Mutating a nanobody against a DUF6504 protein

The target, a DUF6504 domain-containing protein from an unclassified Austwickia, or possibly one domain of it: MRCMNEPIAVVLDEDVPVAFTWRGRSYVVREVLDHWRERRAWWRTALEAGDLVAEDLEERVWRVAASPGRALATGVYDLGRSRAWRLVRIAD

The starting binder, a 120-residue nanobody: QVQLQESGGGLVQPGGSLRLSCAASGSTSGIILMGWYRQDPGKGRELVALIFSDGITYYAGSVKGRFTISRDNAKNTVYLEMSSLKPEDTAVYYCNAIQALGGGSFAEFWGQGTQVTVSS

Folding the sequences together gives this model.
Amino acid sequence: MRCMNEPIAVVLDEDVPVAFTWRGRSYVVREVLDHWRERRAWWRTALEAGDLVAEDLEERVWRVAASPGRALATGVYDLGRSRAWRLVRIAD
Amino acid sequence: QVQLQESGGGLVQPGGSLRLSCAASGSTSGIILMGWYRQDPGKGRELVALIFSDGITYYAGSVKGRFTISRDNAKNTVYLEMSSLKPEDTAVYYCNAIQALGGGSFAEFWGQGTQVTVSS
């Protein structure tokens, strides 16, 4: 998994990701593989120093199989939501 | 800036059909995703349909098989063909567009909305 921290737009259907945009391309979500909450542990040190509020440390992550446009091959993408959506990780 | 202009709403009987149009104008280069949403009074907007720049489409379950989204790239216009309309399709329908900007940013635009009323 490659770590990222890039803004994305995510389209939801009944609170489930169905599409997202990244680096000027649109991705179709083919399958939601998993979802969970992540604590951004390195932000904990900043929060203890008074730099962040607790809500900034919590991120809901969706692991999705998605493809750009009509491509048949899918990649695995971790889409994170805190205040905004961002691309967190890319597999392989 | 991108401006979205919707048209085609109106009053129709149950089982009837309507065609909504959304014309995009202004600085439309970089639009990568367009769609239709709808909103009942007192509720949030819900997704109806999406069309991707490469022509792939997505439909909410409640409209799948009855509605068709399409695009005319030459006119920068997106259409929603609505058939077999039901009273529960009554809503204000909004066009939405997502434009890719330089540096990985994006912008989101909404139309003014067009009323669709399905009633006898």

The site spans strands of the target and nearby loops. At the start, the binder's CDR1 rests Ile32 on target Thr21. In CDR2, Leu50 meets target Val11, Phe52 covers Ala19 and Ser26, Ile56 lies against Gly69 and Arg70, and Tyr58 sits on Val18. In CDR3, Phe106 contacts target Ile8 and Ala9.

All structures and outcomes here are computed, and none has been tested by experiment. Residues are numbered sequentially along each chain, not by an antibody scheme. Each round mutates the binder and is compared with the best design so far.

1. What happens when CDR2 takes Asp54Tyr, Gly55Glu and Tyr58Arg together? Result: The predicted effect is negative, and the variant cannot be placed reliably on the target. Binder Asp54 has no lasting contact beforehand and Gly55 only grazes target Arg70, but Tyr58 rests on target Val18. Trading that ring for a charged side chain may remove useful nonpolar contact, though any of the three mutations could be responsible. The starting design stays.

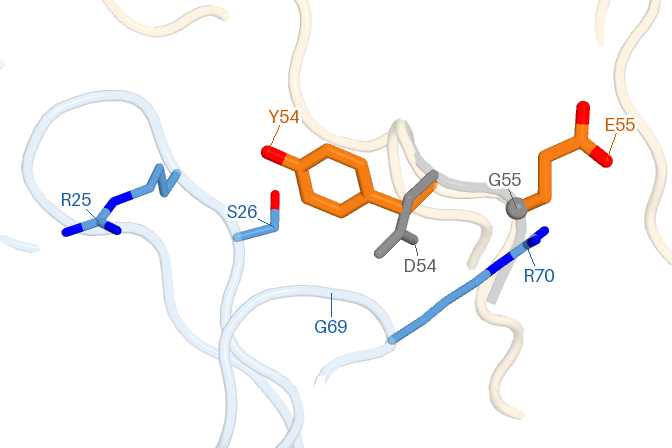
Asp54Tyr and Gly55Glu, overlaid on the earlier pose near target Arg25, Ser26, Gly69 and Arg70, with old side chains gray, new ones orange and target residues blue. In every panel, a dashed line is a polar contact in that particular model; a bond that most other predictions lack is treated as absent in the text.

2. How does Leu33Asn, a polar substitution in CDR1, fare? Result: The variant is a better predicted binder and becomes the best design so far. Leu33 brushes target Val11 and Thr21, while Asn33 brushes only Val11, so its own contacts do not explain the gain. In this design, binder Asp54 hydrogen-bonds to target Ser26 and binder Tyr58 to target Asp13, which may reflect a small change in how the nanobody sits.

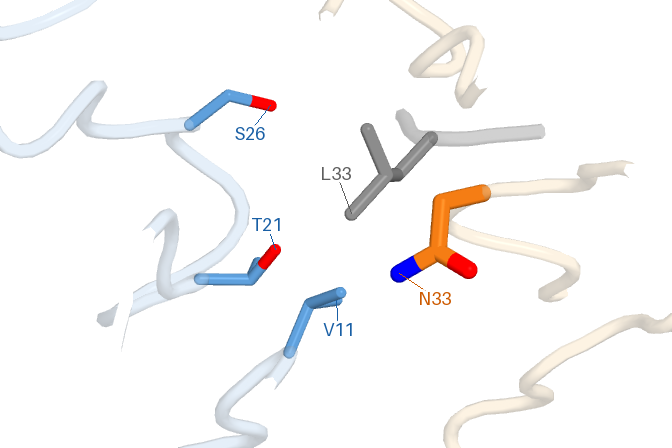
Leu33Asn beside target Val11, Thr21 and Ser26.

3. What comes of Ile56Met and Tyr58Asp in CDR2, with Phe106Pro in CDR3? Result: The combination is predicted to be strongly deleterious and is dropped. No dependable binding arrangement emerges. Two aromatic rings disappear at once: Tyr58 from target Val18 and Asp13, and Phe106 from target Pro7, Ile8 and Ala9. Those losses could mask whatever methionine does in place of Ile56.

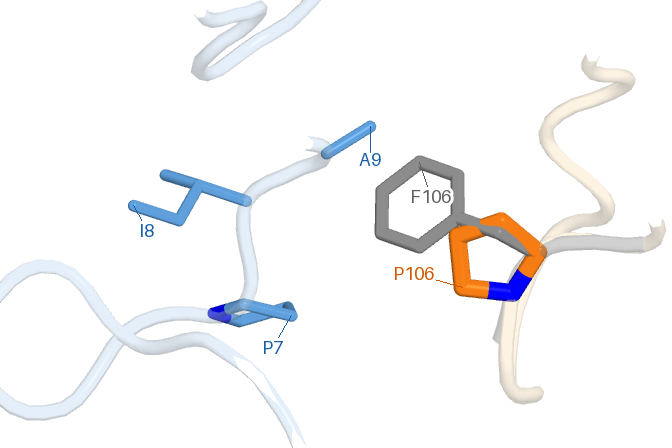
Phe106Pro, superposed on the earlier pose beside target Pro7, Ile8 and Ala9.

4. What do Asn33Ile, Asp54Leu and Tyr58Asp do as a set? Result: The variant is expected to be a much weaker binder and is not kept. Its position on the target is uncertain. Binder Asn33 has little contact to lose, but leucine cannot reproduce the side-chain hydrogen bonding of Asp54 with target Ser26. Aspartate at 58 would also put a negative charge near target Asp13, so repulsion may contribute.

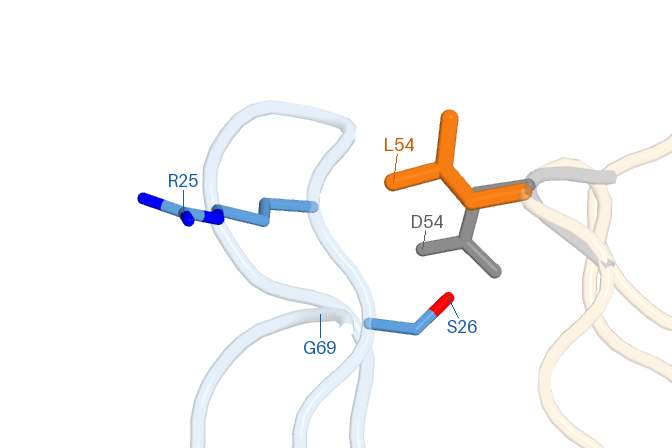
Asp54Leu, set on the earlier pose near target Arg25, Ser26 and Gly69.

5. How does the binder respond to Gly55Arg, Ile56Thr and Phe106Gly? Result: The predicted effect is strongly negative, with no trustworthy model of the complex. Glycine leaves no side chain to cover target Pro7, Ile8 and Ala9, and threonine offers target Gly69 and Arg70 less nonpolar surface than isoleucine. Binder position 55, previously without steady contact, gains a positive charge in the neighborhood of target Arg70. Each is a plausible cost, and all are discarded.

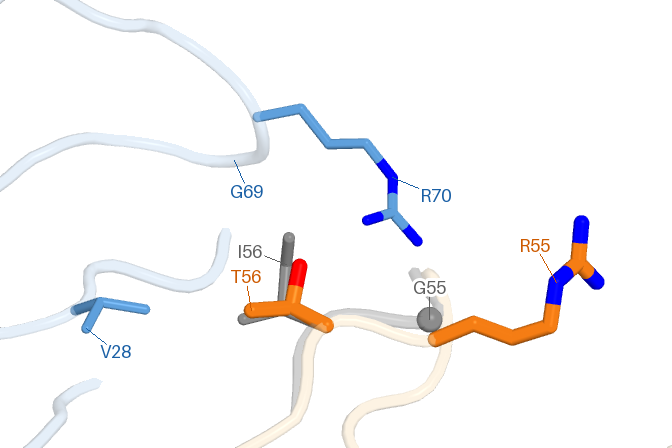
Ile56Thr and Gly55Arg, overlaid on the earlier pose near target Val28, Gly69 and Arg70.

6. What follows from Tyr58Pro in CDR2, plus Ile98Leu and Phe106Arg in CDR3? Result: This is a far poorer predicted binder, so it is set aside. Its docking is unresolved. Ile98Leu is a mild change at a residue that only skims target Ala9. The others are likelier causes: proline removes the Tyr58 ring and its bond to target Asp13, and arginine brings charge to the nonpolar patch Phe106 covers.

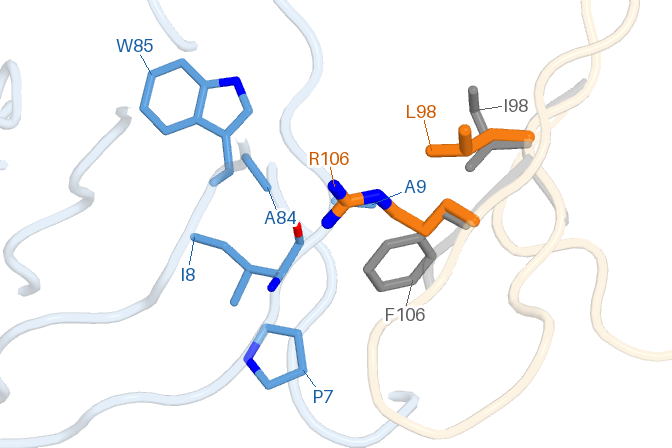
Phe106Arg and Ile98Leu, placed on the earlier pose near target Pro7, Ile8, Ala9 and Trp85.

7. Where do Phe52Arg, Asp54His and Phe106Ile take the design? Result: They are predicted to be highly deleterious and are not carried forward. No convincing complex forms. Binder Phe52 lies on target Ala19 and Ser26, and Asp54 bonds to that same serine, so both of its partners change together. Isoleucine keeps position 106 hydrophobic but lacks a flat ring. The separate costs cannot be told apart.

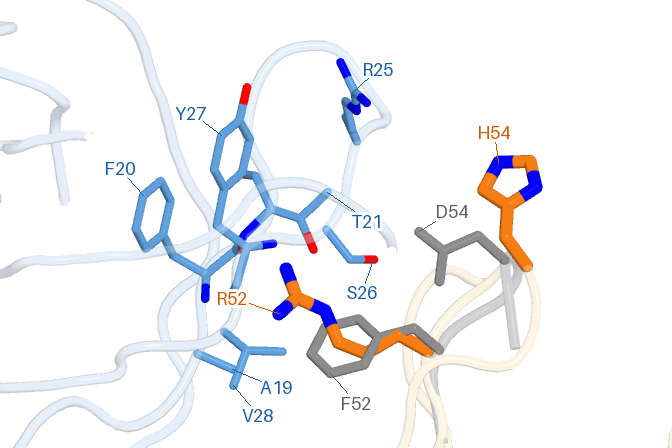
Phe52Arg and Asp54His, superposed on the earlier pose near target Ala19, Thr21, Arg25 and Ser26.

8. What does Ile56Val, which removes one carbon from a CDR2 side chain, do alone? Result: It is predicted to be about neutral, and the best design so far keeps Ile56. Valine still lies against target Gly69 but no longer reaches Arg70. This suggests that the contact with the arginine adds little.

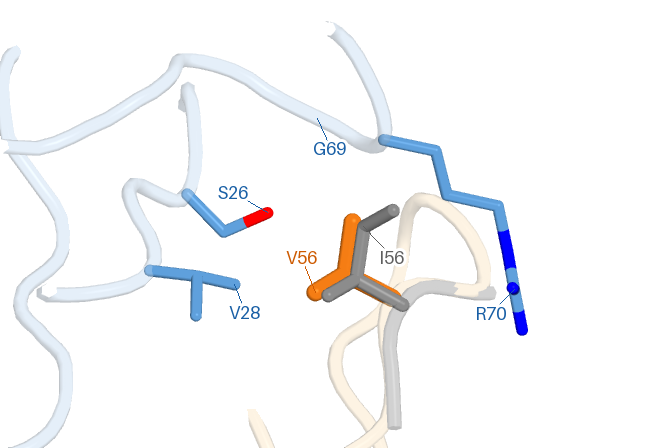
Ile56Val beside target Ser26, Val28, Gly69 and Arg70.

9. What is the effect of pairing Leu50Arg with Tyr58Gly in CDR2? Result: Much weaker binding is expected, and the pair is rejected. The nanobody finds no well-defined position. Binder Leu50 and Tyr58 cover target Val11 and Val18, respectively. Putting a charge against one valine while uncovering the other probably spoils this hydrophobic patch, although neither mutation is tried alone.

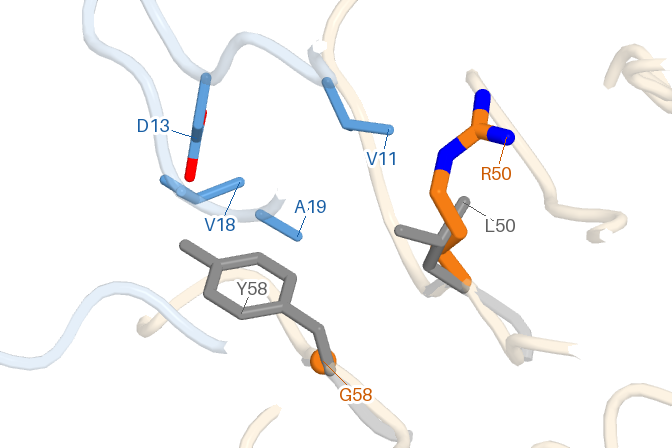
Leu50Arg and Tyr58Gly, overlaid on the earlier pose near target Val11, Asp13, Val18 and Ala19.

10. How do Ile56Phe and Tyr58Phe in CDR2 fare alongside Gly104Gln in CDR3? Result: The predicted effect is heavily negative, and nothing is retained. The modelled complex is unreliable. Phe58 keeps a ring but lacks the hydroxyl for bonding to target Asp13. Phe56 may be too broad for the space by target Gly69 and Arg70, and glutamine adds a polar side chain where Gly104 just reaches target Pro7. The cause remains open.

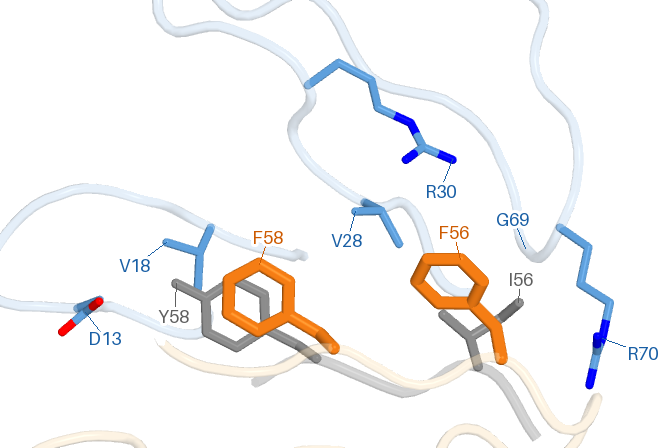
Ile56Phe and Tyr58Phe near target Asp13, Val18, Val28, Gly69 and Arg70.

11. What happens with Asn33Leu in CDR1 and Ile56Pro in CDR2? Result: The variant is a much poorer predicted binder, lacks a credible placement and is dropped. Leu33 simply restores the starting residue near target Val11, giving up the gain of round 2. Since the starting design does form an interface, proline is the likelier reason for losing it. It may distort CDR2 where Ile56 meets target Gly69 and Arg70.

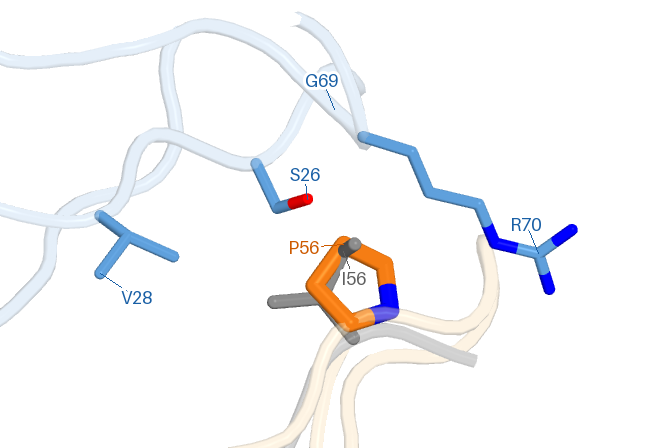
Ile56Pro beside target Ser26, Val28, Gly69 and Arg70.

12. What does Asp54Pro in CDR2 do by itself? Result: It is predicted to be severely deleterious, so Asp54 stays. This mutation alone leaves the binding arrangement undetermined. Proline removes the side chain that hydrogen-bonds to target Ser26 and also constrains the backbone. Loop shape may matter as much as the bond, since the starting design docks without a steady contact here.

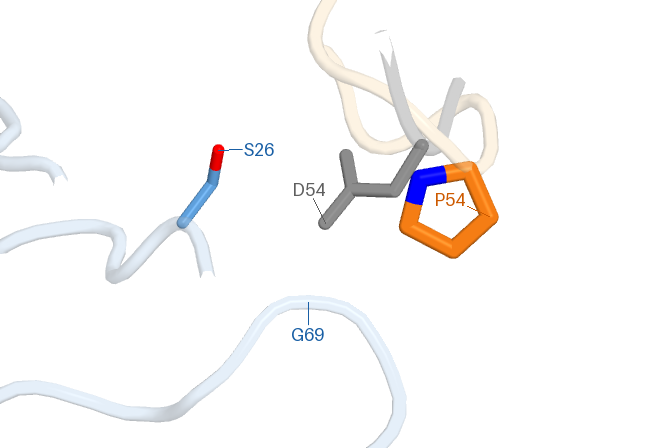
Asp54Pro near target Ser26 and Gly69.

13. How does the combination of Ile56Phe, Tyr58Asp and Ile98Leu perform? Result: It is expected to be a far weaker binder and is discarded. No clear docking is found. Binder position 98 has only a glancing contact with target Ala9, so suspicion falls on CDR2. There, Asp58 gives up the ring on target Val18 and may repel Asp13, while Phe56 may crowd target Gly69.

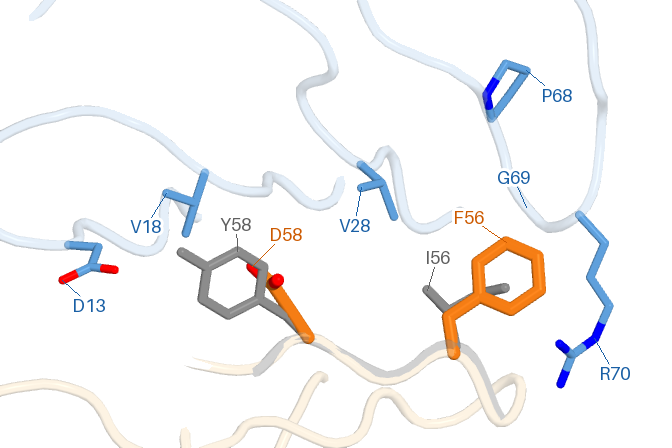
Ile56Phe and Tyr58Asp, set on the earlier pose near target Asp13, Val18, Gly69 and Arg70.

14. What about the neighboring CDR2 mutations Ile56Met and Thr57Ile? Result: The predicted effect is strongly positive, and both enter the best design so far. Where Ile56 lies on target Gly69 and Arg70, Met56 settles along target Ser26, Tyr27 and Val28. Binder Phe52 also gains contact with target Val11. Methionine's long, flexible side chain plausibly fits this strand better, which would put the blame for round 3 on its companions. Position 57 has no steady contact as either residue, but isoleucine could help indirectly, so the credit belongs to the pair.

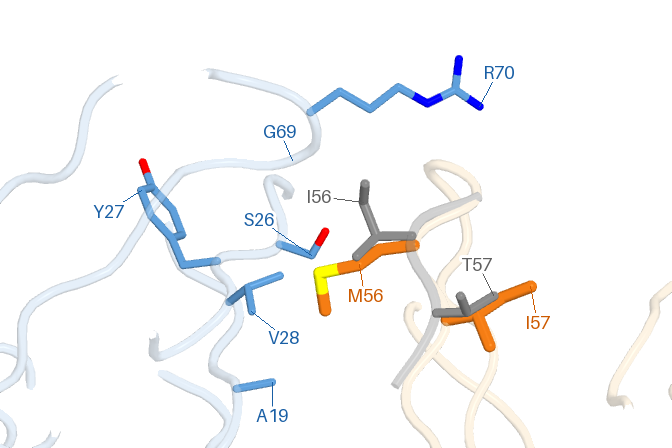
Ile56Met and Thr57Ile near target Ser26, Tyr27, Val28, Gly69 and Arg70.

15. What do Ile32Phe, Tyr58Asp and Phe106Glu, one in each CDR, bring? Result: They give a far poorer predicted binder and are left behind. The complex cannot be modelled with confidence. Acidic side chains replace the rings covering target Val18 and the Pro7 to Ala9 stretch, surfaces that offer a charge little compensation. Phenylalanine may also be too large where binder Ile32 meets target Thr21.

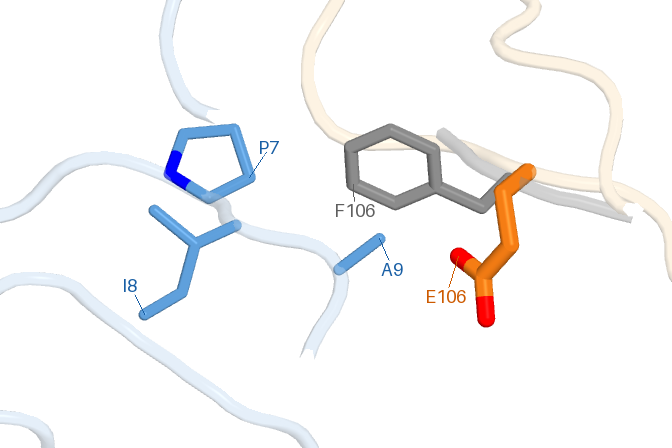
Phe106Glu, overlaid on the earlier pose beside target Pro7, Ile8 and Ala9.

16. How does Met56Val work out with Ala100Arg and Ser105Pro in CDR3? Result: The set is predicted to be deleterious, and the round 14 design stands. Val56 touches target Ser26 and Gly69 but loses methionine's reach to Tyr27 and Val28. Binder Arg100 gains only a faint contact with target Pro7, and position 105 stays without a steady partner. The shorter side chain at 56 is a reasonable explanation, though the CDR3 mutations may contribute.

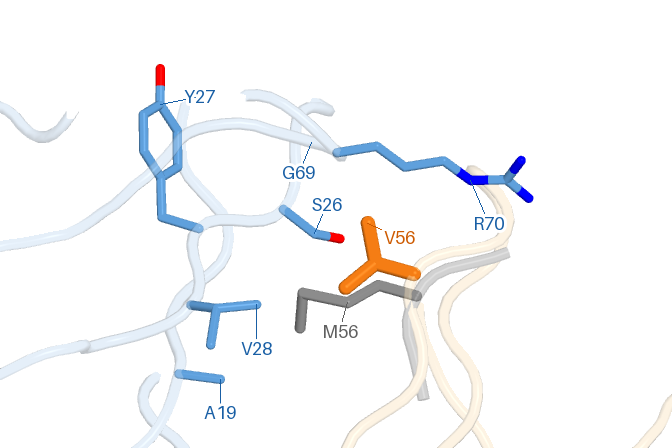
Met56Val beside target Ser26, Tyr27, Val28 and Gly69.

17. What is the outcome of Ile32Pro in CDR1 with Ile98Glu in CDR3? Result: The predicted effect is sharply negative, and neither is kept. The binder's placement becomes uncertain. Proline may bend CDR1 away from target Thr21, on which Ile32 rests. Glutamate introduces a charge where Ile98 lightly touches nonpolar target Ala9. Either could account for the loss.

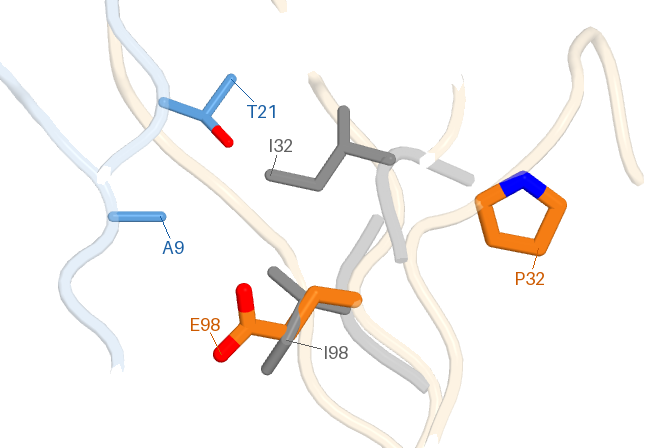
Ile98Glu and Ile32Pro, superposed on the earlier pose near target Ala9 and Thr21.

18. What happens when Ile32Val in CDR1 joins Ala100Asn and Gly104Phe in CDR3? Result: The variant is expected to be a stronger binder, and all three mutations are kept. Gly104 merely grazes target Pro7, whereas Phe104 spreads across target Asn5, Glu6, Pro7 and Arg86. Rings stack well on proline and arginine, so this is the likeliest source of the gain, though it is not isolated. Binder Val32 preserves the contact with target Thr21, and Asn100, like Ala100, has no steady partner. The improvement comes despite binder Tyr58 losing its hydrogen bond to target Asp13.

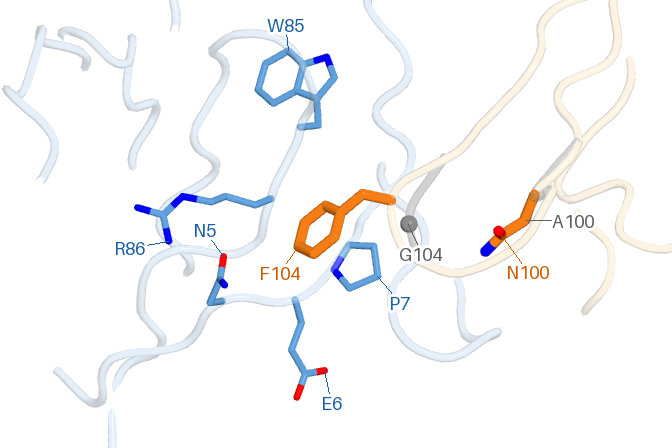
Gly104Phe and Ala100Asn near target Asn5, Glu6, Pro7, Trp85 and Arg86, with the old binder laid onto the new pose.

The best design overall comes from round 18 and carries Ile32Val, Leu33Asn, Ile56Met, Thr57Ile, Ala100Asn and Gly104Phe. It is a far better predicted binder than the start, with a confidently modelled interface.

Its sequence: QVQLQESGGGLVQPGGSLRLSCAASGSTSGIVNMGWYRQDPGKGRELVALIFSDGMIYYAGSVKGRFTISRDNAKNTVYLEMSSLKPEDTAVYYCNAIQNLGGFSFAEFWGQGTQVTVSS

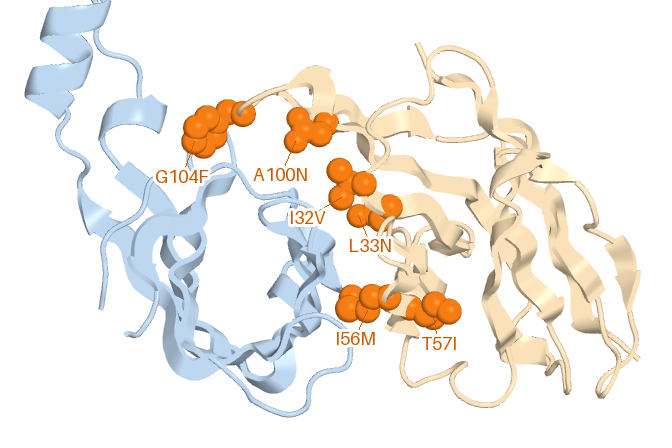
The whole final complex, with the target pale blue, the binder pale orange and side chains that differ from the start as orange spheres.

What does this target want from a binder? The predictions favor broad nonpolar coverage of its strands, mostly from CDR2. Binder Leu50 and Phe52 cover target Val11, Tyr58 covers Val18, and the long, flexible Met56, accompanied by Ile57, lies along Ser26 to Val28 and against Gly69. Binder Asp54 supplies a polar anchor, hydrogen-bonding to target Ser26, including its backbone. In CDR3, the predictions favor aromatic rings at 104, over target Asn5 to Pro7 and Arg86, and at 106, over Pro7 to Ala9. CDR1 does best with a branched aliphatic residue at 32 against target Thr21, and with asparagine over leucine at 33. Framework Leu47 adds contact with target Asp13.

The predictions disfavor proline at binder positions 54 and 56. They also argue against charges at 50, 52, 58, 98 and 106, and against replacing Tyr58 or Phe106 at all, although that evidence comes entirely from combined mutations.